The starting design was a 63-residue minibinder that laid its second and third helices against a bacterial SMI1/KNR4 family protein.

Target sequence: MLNNKIITFLKERNCWYEDESIEYREALSKLNIDMKSDFIQFYLHVEEGPAFYSSRKEIYQLGWFLVNTDLLKNLYSVNKSLGLTNDYIPLDNFEGENRFFYNTQTEEVVHLILGKEKEIKKWNSFPKFIEWYFNI

Starting binder sequence: MPPLPDDPDELVELAREHAGDLEVIRAVYKKVREVVKDRKLRYALYKILYDAYQEAEEAEAAR

Structure prediction before any mutation:
């Protein structure tokens, strides 16, 4: 459940929708993630284009990419080479060496650098990552 | 940056004219968010704008 601080911010940004997208719900349901999770609820209700934009890094609007691109077929394409299970969902397009992943088992977000064996940063929950991403 | 039109058809035309300019494309997305209230219409516009951007990138890469 996204907290009110985040929802208020997203409403002021004009990217919060009270109604969810049926198409995005169907696409996201294929990921075997709790449909009531903050992760899923974010992508069902929040959209400002095919991606999100901030001073950090462009990240997917995951629902949009699952519906409109071949992302689902390639979702886990780099996980094995990074030593990650398919519990890890990529949040970005793999440009550059910095990567963000959502861990479906722990509900944490991790920041990894390609070619390094250590995670660099972790957020204890998806809402915490969103607060950091948008500087909320 | 010049002010963007409010008319969605003019926004699409502008985005196609500047399809390789990510700054313009982002500004158009923001303007669509401001002037278009219907989510289905926003979605259709985002898809048109994304397809135009991808076509421009593919054409540039092929040269």
């Amino acid at each position: 459940m996204l907290n009110n601080k985040i929802i208020t911010f997203l409403k002021e940004r004009n990217c919060w929708y009270e109604d969810e997208s049926i198409e995005y719900r169907e696409a996201l349901s294929k990921l075997n993630i709790d449909m009531k999770s903050d992760f899923i609820q974010f992508y069902l209700h929040v959209e400002e284009g095919p991606a999100f934009y901030s001073s950090r890094k462009e990240i997917y609007q995951l629902g949009w990419f699952l519906v409109n691109t071949d992302l689902l077929k390639n979702l886990y394409s780099v996980n094995k080479s990074l030593g990650l299970t398919n519990d890890y969902i990529p949040l970005d397009n793999f440009e550059g060496e910095n990567r963000f992943f959502y861990n479906t088992q722990t509900e944490e977000v991790v920041h990894l650098i390609l070619g390094k064996e250590k995670e660099i940063k972790k957020w204890n929950s998806f809402p915490k990552f969103i607060e950091w991403y948008f500087n909320i | 940056m010049p002010p963007l039109p409010d008319d969605p058809d003019e926004l699409v035309e502008l985005a196609r004219e500047h399809a390789g300019d990510l700054e313009v494309i982002r500004a158009v997305y923001k303007k669509v968010r401001e002037v278009v209230k219907d989510r289905k219409l926003r979605y259709a516009l985002y898809k048109i704008l994304y397809d135009a951007y991808q076509e421009a990138e593919e054409a540039e890469a092929a040269r």

From helix 2, Arg26 and Arg33 formed salt bridges with target Glu58 and Glu48. From helix 3, Arg39 paired with target Glu47, while Tyr43, Tyr46 and Tyr50 covered a surface including target Tyr24, Pro50 and Trp64. All structures and binding changes here were computed, and none was checked by experiment.

Each trial mutated the incumbent, meaning the best design so far.

## Trial 1: R26W and R39T

Binder Arg26 touched target Tyr53 and Glu58. Arg39, besides its salt bridge, rested on target Tyr17 and Ser21 and hydrogen-bonded to the backbone of Asp19 and Leu44. The prediction placed the pair below the incumbent. No reliable pose emerged, perhaps because two charge pairings had been removed at once.

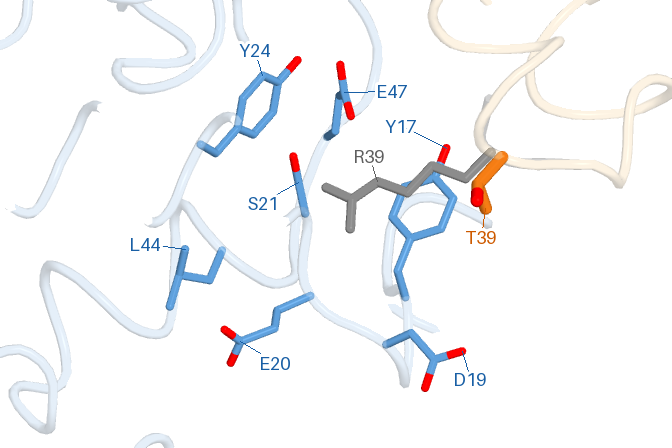
R39T overlaid on the earlier pose near target Tyr17 and Glu47, with the old side chain gray, the new one orange and target residues blue. These views use one predicted model apiece and draw its polar contacts as dashes; the description keeps to bonds found in a majority of the models.

## Trial 2: R39K and K40E

Binder Arg39 held target Glu47, whereas Lys40 had no steady partner. According to the model, these mutations likely diminished binding, and the pose was uncertain. Lysine keeps arginine's charge but may not reproduce its spread of hydrogen bonds, and the new glutamate may have been repelled by this acidic surface.

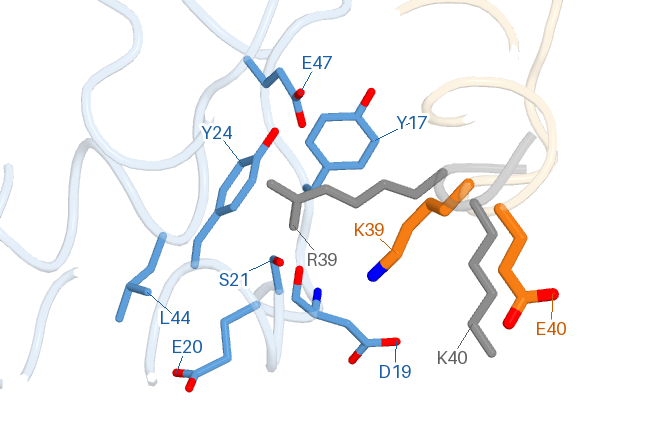
R39K and K40E overlaid on the earlier pose near target Asp19, Glu20 and Glu47.

## Trial 3: R33E and K47Y

Binder Arg33 paired with target Glu48, packed against Asn14 and lay near the like-charged Arg13. Lys47 only grazed target Trp64 and Asn68. Predicted binding deteriorated, and the binder could not be placed confidently. Setting a negative charge beside target Glu48 was a plausible cause.

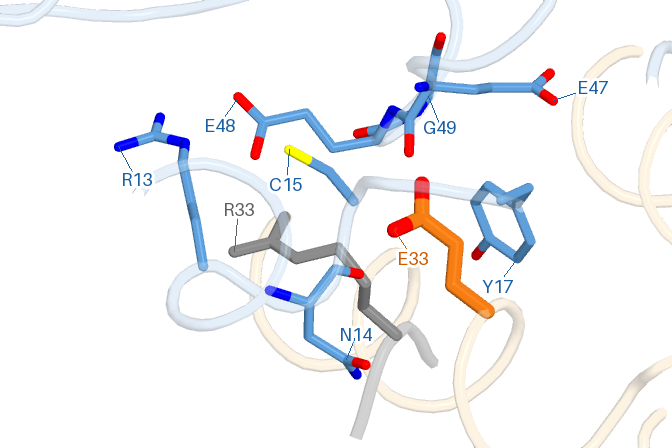
R33E beside target Arg13, Asn14 and Glu48.

## Trial 4: R33H and Y43R

Binder Arg33 sat by target Arg13 and Glu48, while Tyr43 packed against target Tyr24 and Trp64 and hydrogen-bonded to Asn68. The pair pushed predicted binding upward and was carried forward.

His33 bonded to the backbone of target Asn14 and still rested on Glu48. Arg43 kept the aromatic packing, adding salt bridges to target Glu23 and Glu47 and hydrogen bonds to Ser21 and Tyr24. Binder Lys47 also engaged target Asn68, although some tyrosine packing elsewhere was lost. Either the new polar contacts or relief from repulsion by target Arg13 could explain the gain.

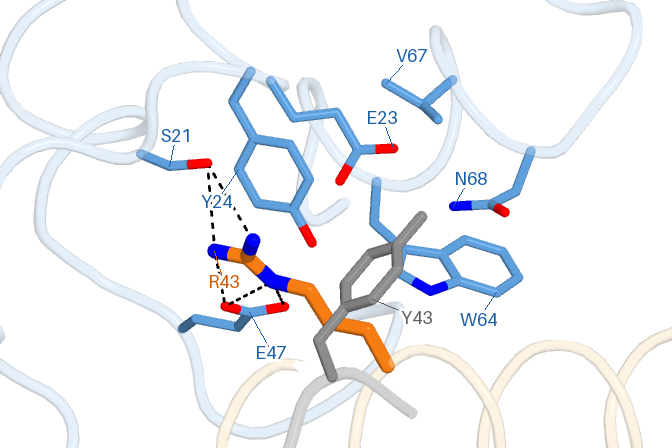
Y43R among target Glu23, Tyr24, Glu47 and Trp64.

## Trial 5: R26K and R43K

Binder Arg26 paired with target Glu58, and Arg43 with target Glu23 and Glu47. The double lysine variant was computed to fall below the incumbent and had no dependable pose. Both charges were conserved, so reach or hydrogen-bond geometry probably mattered at one site or both.

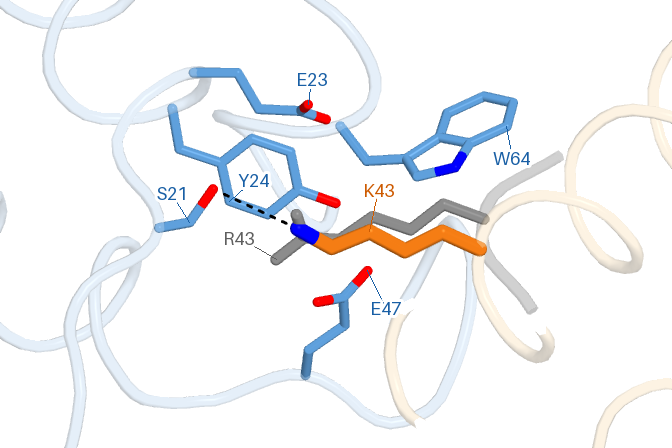
R43K near target Glu23, Tyr24 and Glu47.

## Trial 6: R42K and Q54K

Binder Arg42 hydrogen-bonded to target Tyr17, and Gln54 made no lasting contact. The model suggested that the pair enhanced binding, and both mutations were kept. Lys42 made the same bond and Lys54 found no steady partner, so the contacts did not explain the improvement.

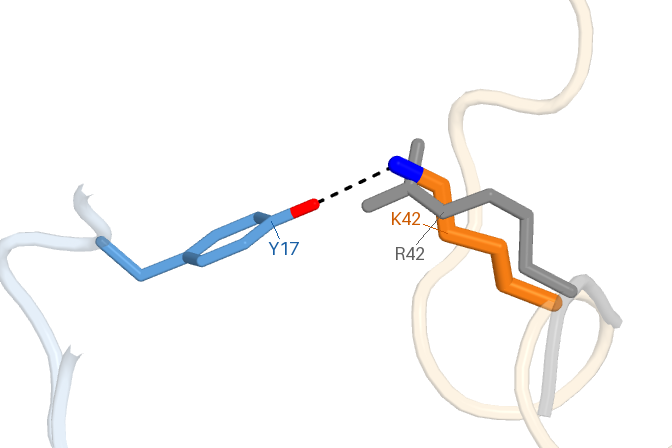
R42K beside target Tyr17.

## Trial 7: H33K and R39N

Binder His33 touched target Asn14 and Glu48, while Arg39 engaged target Tyr17, Asp19 and Glu47. Modelled binding deteriorated sharply, leaving no trustworthy pose. Asparagine, short and neutral, could not replace the salt bridge, and Lys33 may have restored repulsion from target Arg13.

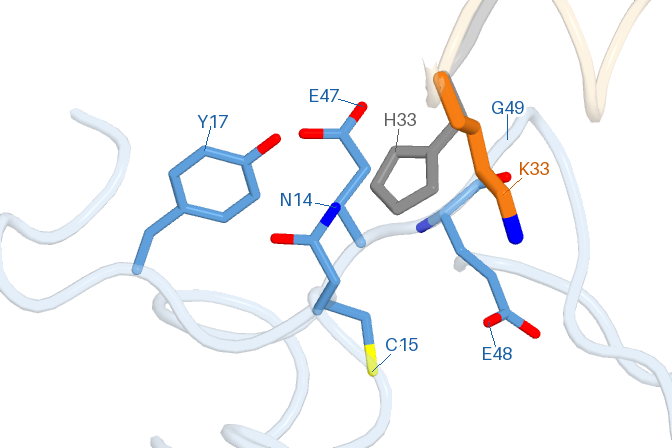
H33K overlaid on the earlier pose near target Asn14 and Glu48.

## Trial 8: Y29F and H33R

Binder Tyr29 lay on target Pro50, and His33 against target Asn14 and Glu48. Together the mutations drove predicted binding far downward.

Phe29 kept the proline contact. Arg33 regained its salt bridge to target Glu48 but again approached Arg13. Elsewhere, binder Arg43 lost its bonds to target Tyr24 and Glu47, and Arg26 left target Tyr53. Repulsion and these losses may have outweighed several new backbone hydrogen bonds: an added salt bridge has to be judged with its surroundings.

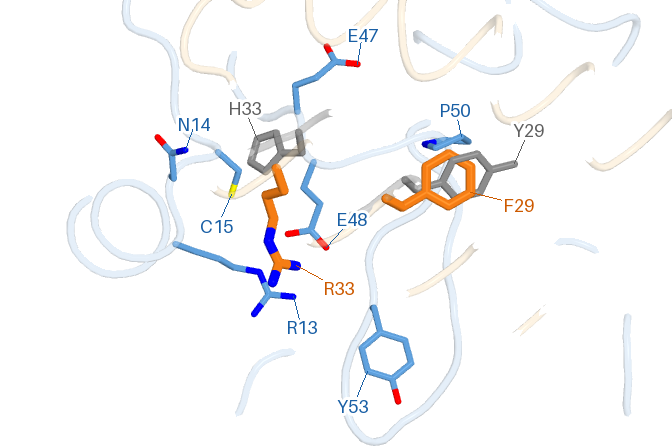
H33R and Y29F with target Arg13, Glu48 and Pro50.

## Trial 9: H33R and R39N

Binder His33 bonded to the backbone of target Asn14, and Arg39 paired with target Glu47. The prediction put this variant far below the incumbent, with its placement unresolved. As in trial 7, the likely trouble was a positive charge added near target Arg13 and another withdrawn from Glu47.

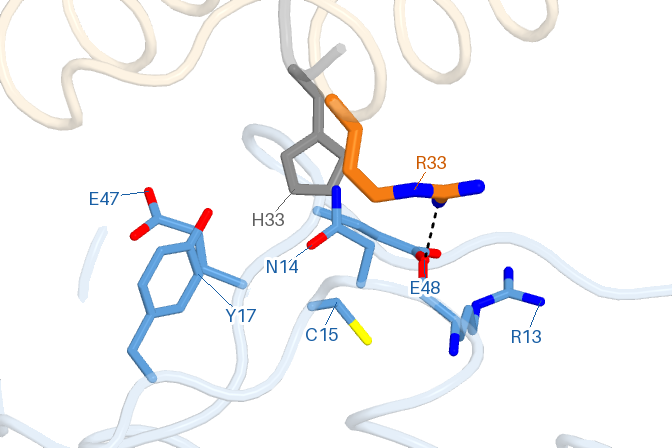
H33R near target Arg13, Asn14 and Glu48.

## Trial 10: R26Q and R39Q

Binder Arg26 and Arg39 formed salt bridges with target Glu58 and Glu47. By the model's account, the glutamines likely weakened binding greatly. No convincing pose was found, suggesting that neutral hydrogen-bonding groups could not stand in for both charges.

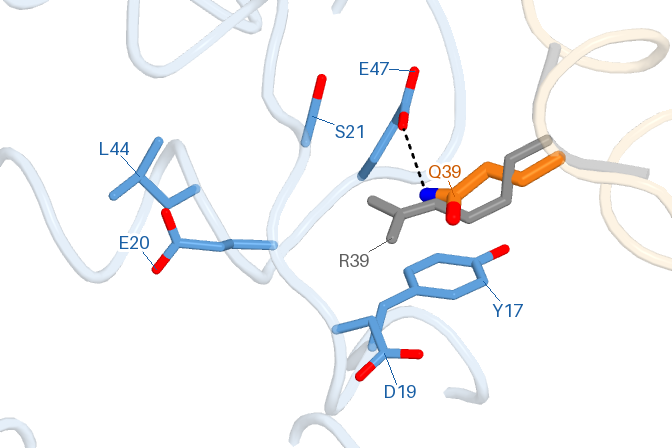
R39Q near target Tyr17, Asp19 and Glu47.

## Trial 11: R39T and R43M

Binder Arg39 and Arg43 shared target Glu47, and Arg43 also reached target Glu23. Computed binding worsened markedly, and the complex had no settled arrangement. Depriving that shared glutamate of both partners was a possible reason.

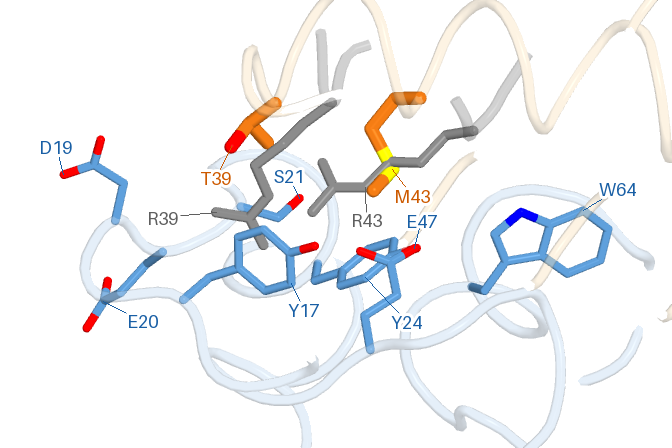
R43M and R39T among target Tyr17, Tyr24, Glu47 and Trp64.

## Trial 12: Y29Q and R43A

Binder Tyr29 rested on target Pro50, while Arg43 contacted target Ser21, Glu23, Tyr24, Glu47 and Trp64. The pair pushed predicted binding strongly upward and became part of the incumbent.

Gln29 still touched target Pro50, and Ala43 kept only a backbone hydrogen bond with target Trp64. Binder Lys40 now paired with target Glu23. Arg39 packed against target Tyr24 and Glu47 and moved its backbone bond from Asp19 to Leu44. Alanine may have given these neighbours room to settle, though its effect could not be separated from that of Gln29.

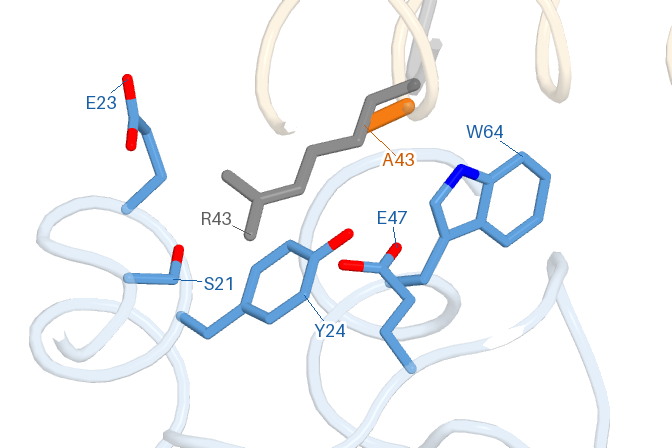
R43A near target Glu23, Tyr24, Glu47 and Trp64.

## Trial 13: R39Y and Y46Q

Binder Arg39 nestled among target Tyr17, Tyr24 and Glu47, while Tyr46 covered the target loop from Glu47 to Pro50, plus Trp64. The model ranked this variant far below the incumbent and could not position it reliably. Losing both a salt bridge and a broad packing surface probably contributed.

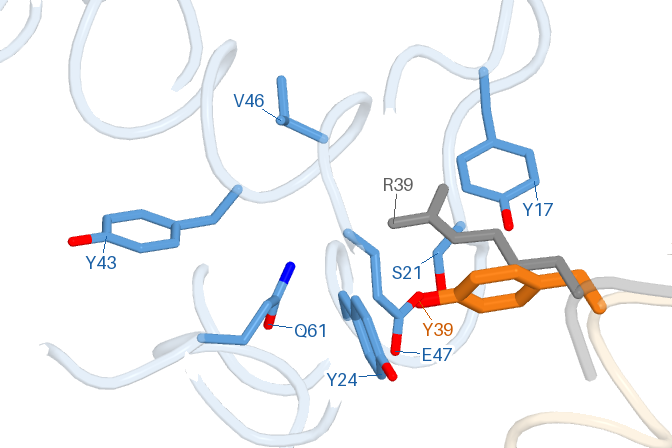
R39Y overlaid on the earlier pose near target Tyr17, Tyr24 and Glu47.

## Trial 14: R26Q and R39M

Binder Arg26 and Arg39 each combined packing against target tyrosines with a salt bridge. The model indicated that replacing them likely diminished binding severely, and it gave no firm pose. Methionine resembles arginine's nonpolar stem, so the missing charged tips seemed the likelier problem.

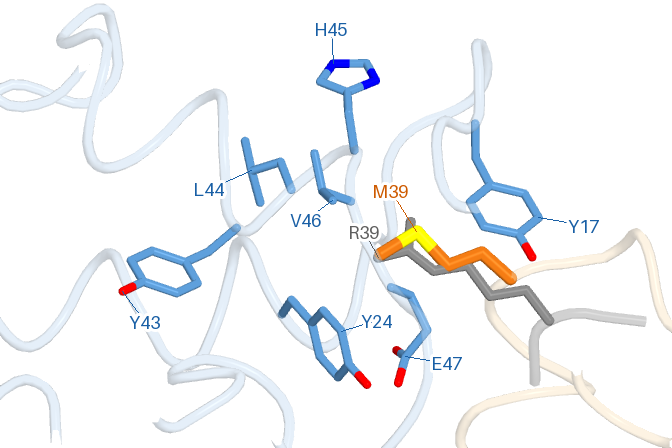
R39M near target Tyr17, Tyr24, Leu44 and Glu47.

## Trial 15: Y46H and K47R

Binder Tyr46 spanned the target's Glu47 to Pro50 loop, and Lys47 bonded to the backbone of target Asn68. Predicted binding deteriorated steeply.

His46 kept target Gly49, Pro50 and Trp64 but no longer reached Glu47 or Glu48. Arg47 preserved the backbone bond and added packing against target Trp64. The smaller ring's reduced coverage was therefore the more obvious suspect.

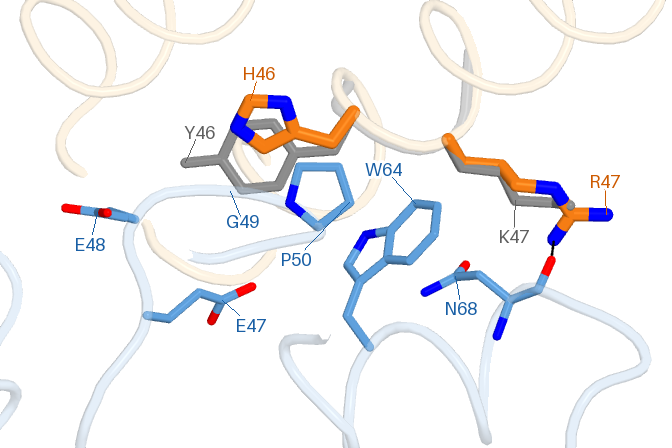
Y46H and K47R with target Glu47 to Pro50, Trp64 and Asn68.

## Trial 16: R39N and K40Y

Binder Arg39 and Lys40 paired with target Glu47 and Glu23. The mutations sent expected binding far downward, and no clear pose remained. Two neutral side chains presumably left this acidic patch poorly matched.

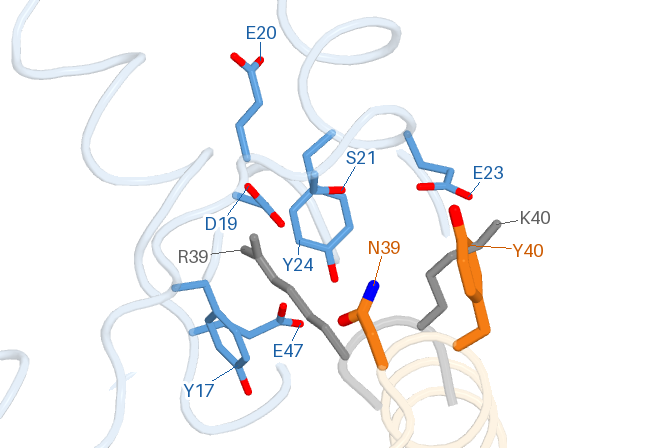
R39N and K40Y overlaid on the earlier pose near target Glu23, Tyr24 and Glu47.

## Trial 17: H33M and R39Q

Binder His33 and Arg39 hydrogen-bonded to the target backbone at Asn14 and Leu44. The calculation placed the variant far below the incumbent, without a credible pose. Methionine likely forfeited the first bond, and glutamine offered no charge to target Glu47.

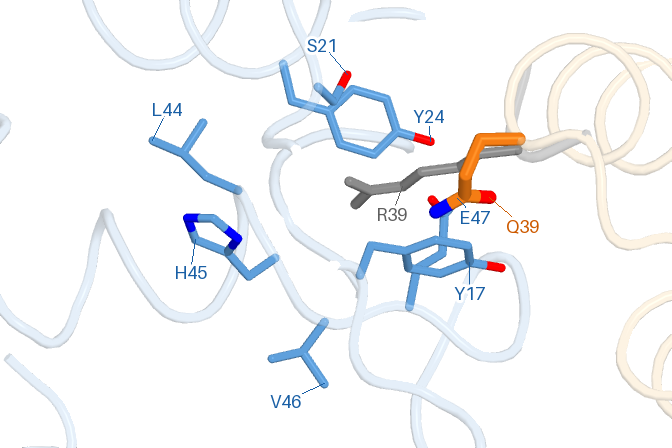
R39Q overlaid on the earlier pose near target Tyr17, Leu44 and Glu47.

## Trial 18: H33R and Y46F

Binder His33 touched target Asn14 and Glu48, while Tyr46 lay across the target's Glu47 to Pro50 loop and Trp64. In the model, the pair likely reduced binding by a large margin.

Arg33 again paired with target Glu48 at the price of approaching Arg13. Phe46 held the loop but lost target Trp64. Although Gln29 gained bonds to the target backbone, binder Lys40 and Lys47 lost theirs to target Glu23 and Asn68. Repulsion, the missing hydroxyl or both may have unsettled the interface.

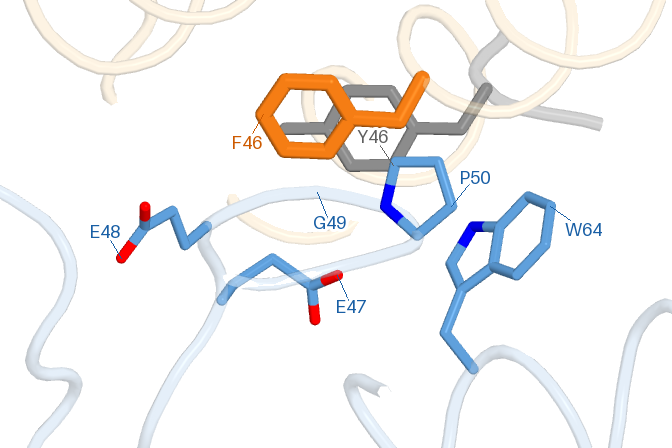
Y46F against target Glu47 to Pro50 and Trp64.

## What this target wants from a binder

The best design came from trial 12 and was predicted to bind far better than the start. It carried Y29Q, R33H, R42K, Y43A and Q54K, and its interface was modelled with confidence.

Final binder sequence: MPPLPDDPDELVELAREHAGDLEVIRAVQKKVHEVVKDRKLKAALYKILYDAYKEAEEAEAAR

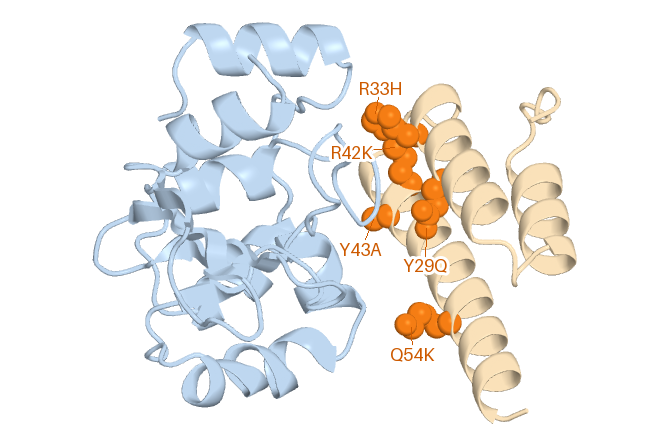
The final complex, with the target pale blue, the binder pale orange and side chains that differ from the start as orange spheres.

Because mutations always came in pairs, preferences at single positions remain inferences. The predictions favored positive side chains facing the target's glutamates: binder Arg26 at Glu58, Lys40 at Glu23 and especially Arg39 at Glu47. Every variant lacking Arg39 fared worse, even with lysine there. They also favored keeping binder Tyr46 across the target's Glu47 to Pro50 loop. Binder Tyr50, never varied, covered target Trp64, Phe65 and Thr69, while Lys42 and Lys47 supplied hydrogen bonds to target Tyr17 and Asn68.

More charge or bulk was not always preferred. The predictions favored histidine at binder position 33, and a small alanine at 43 together with glutamine at 29. They argued against arginine or lysine near target Arg13, acidic residues facing the target's glutamates, and any trimming of binder Arg26, Arg39 or Tyr46.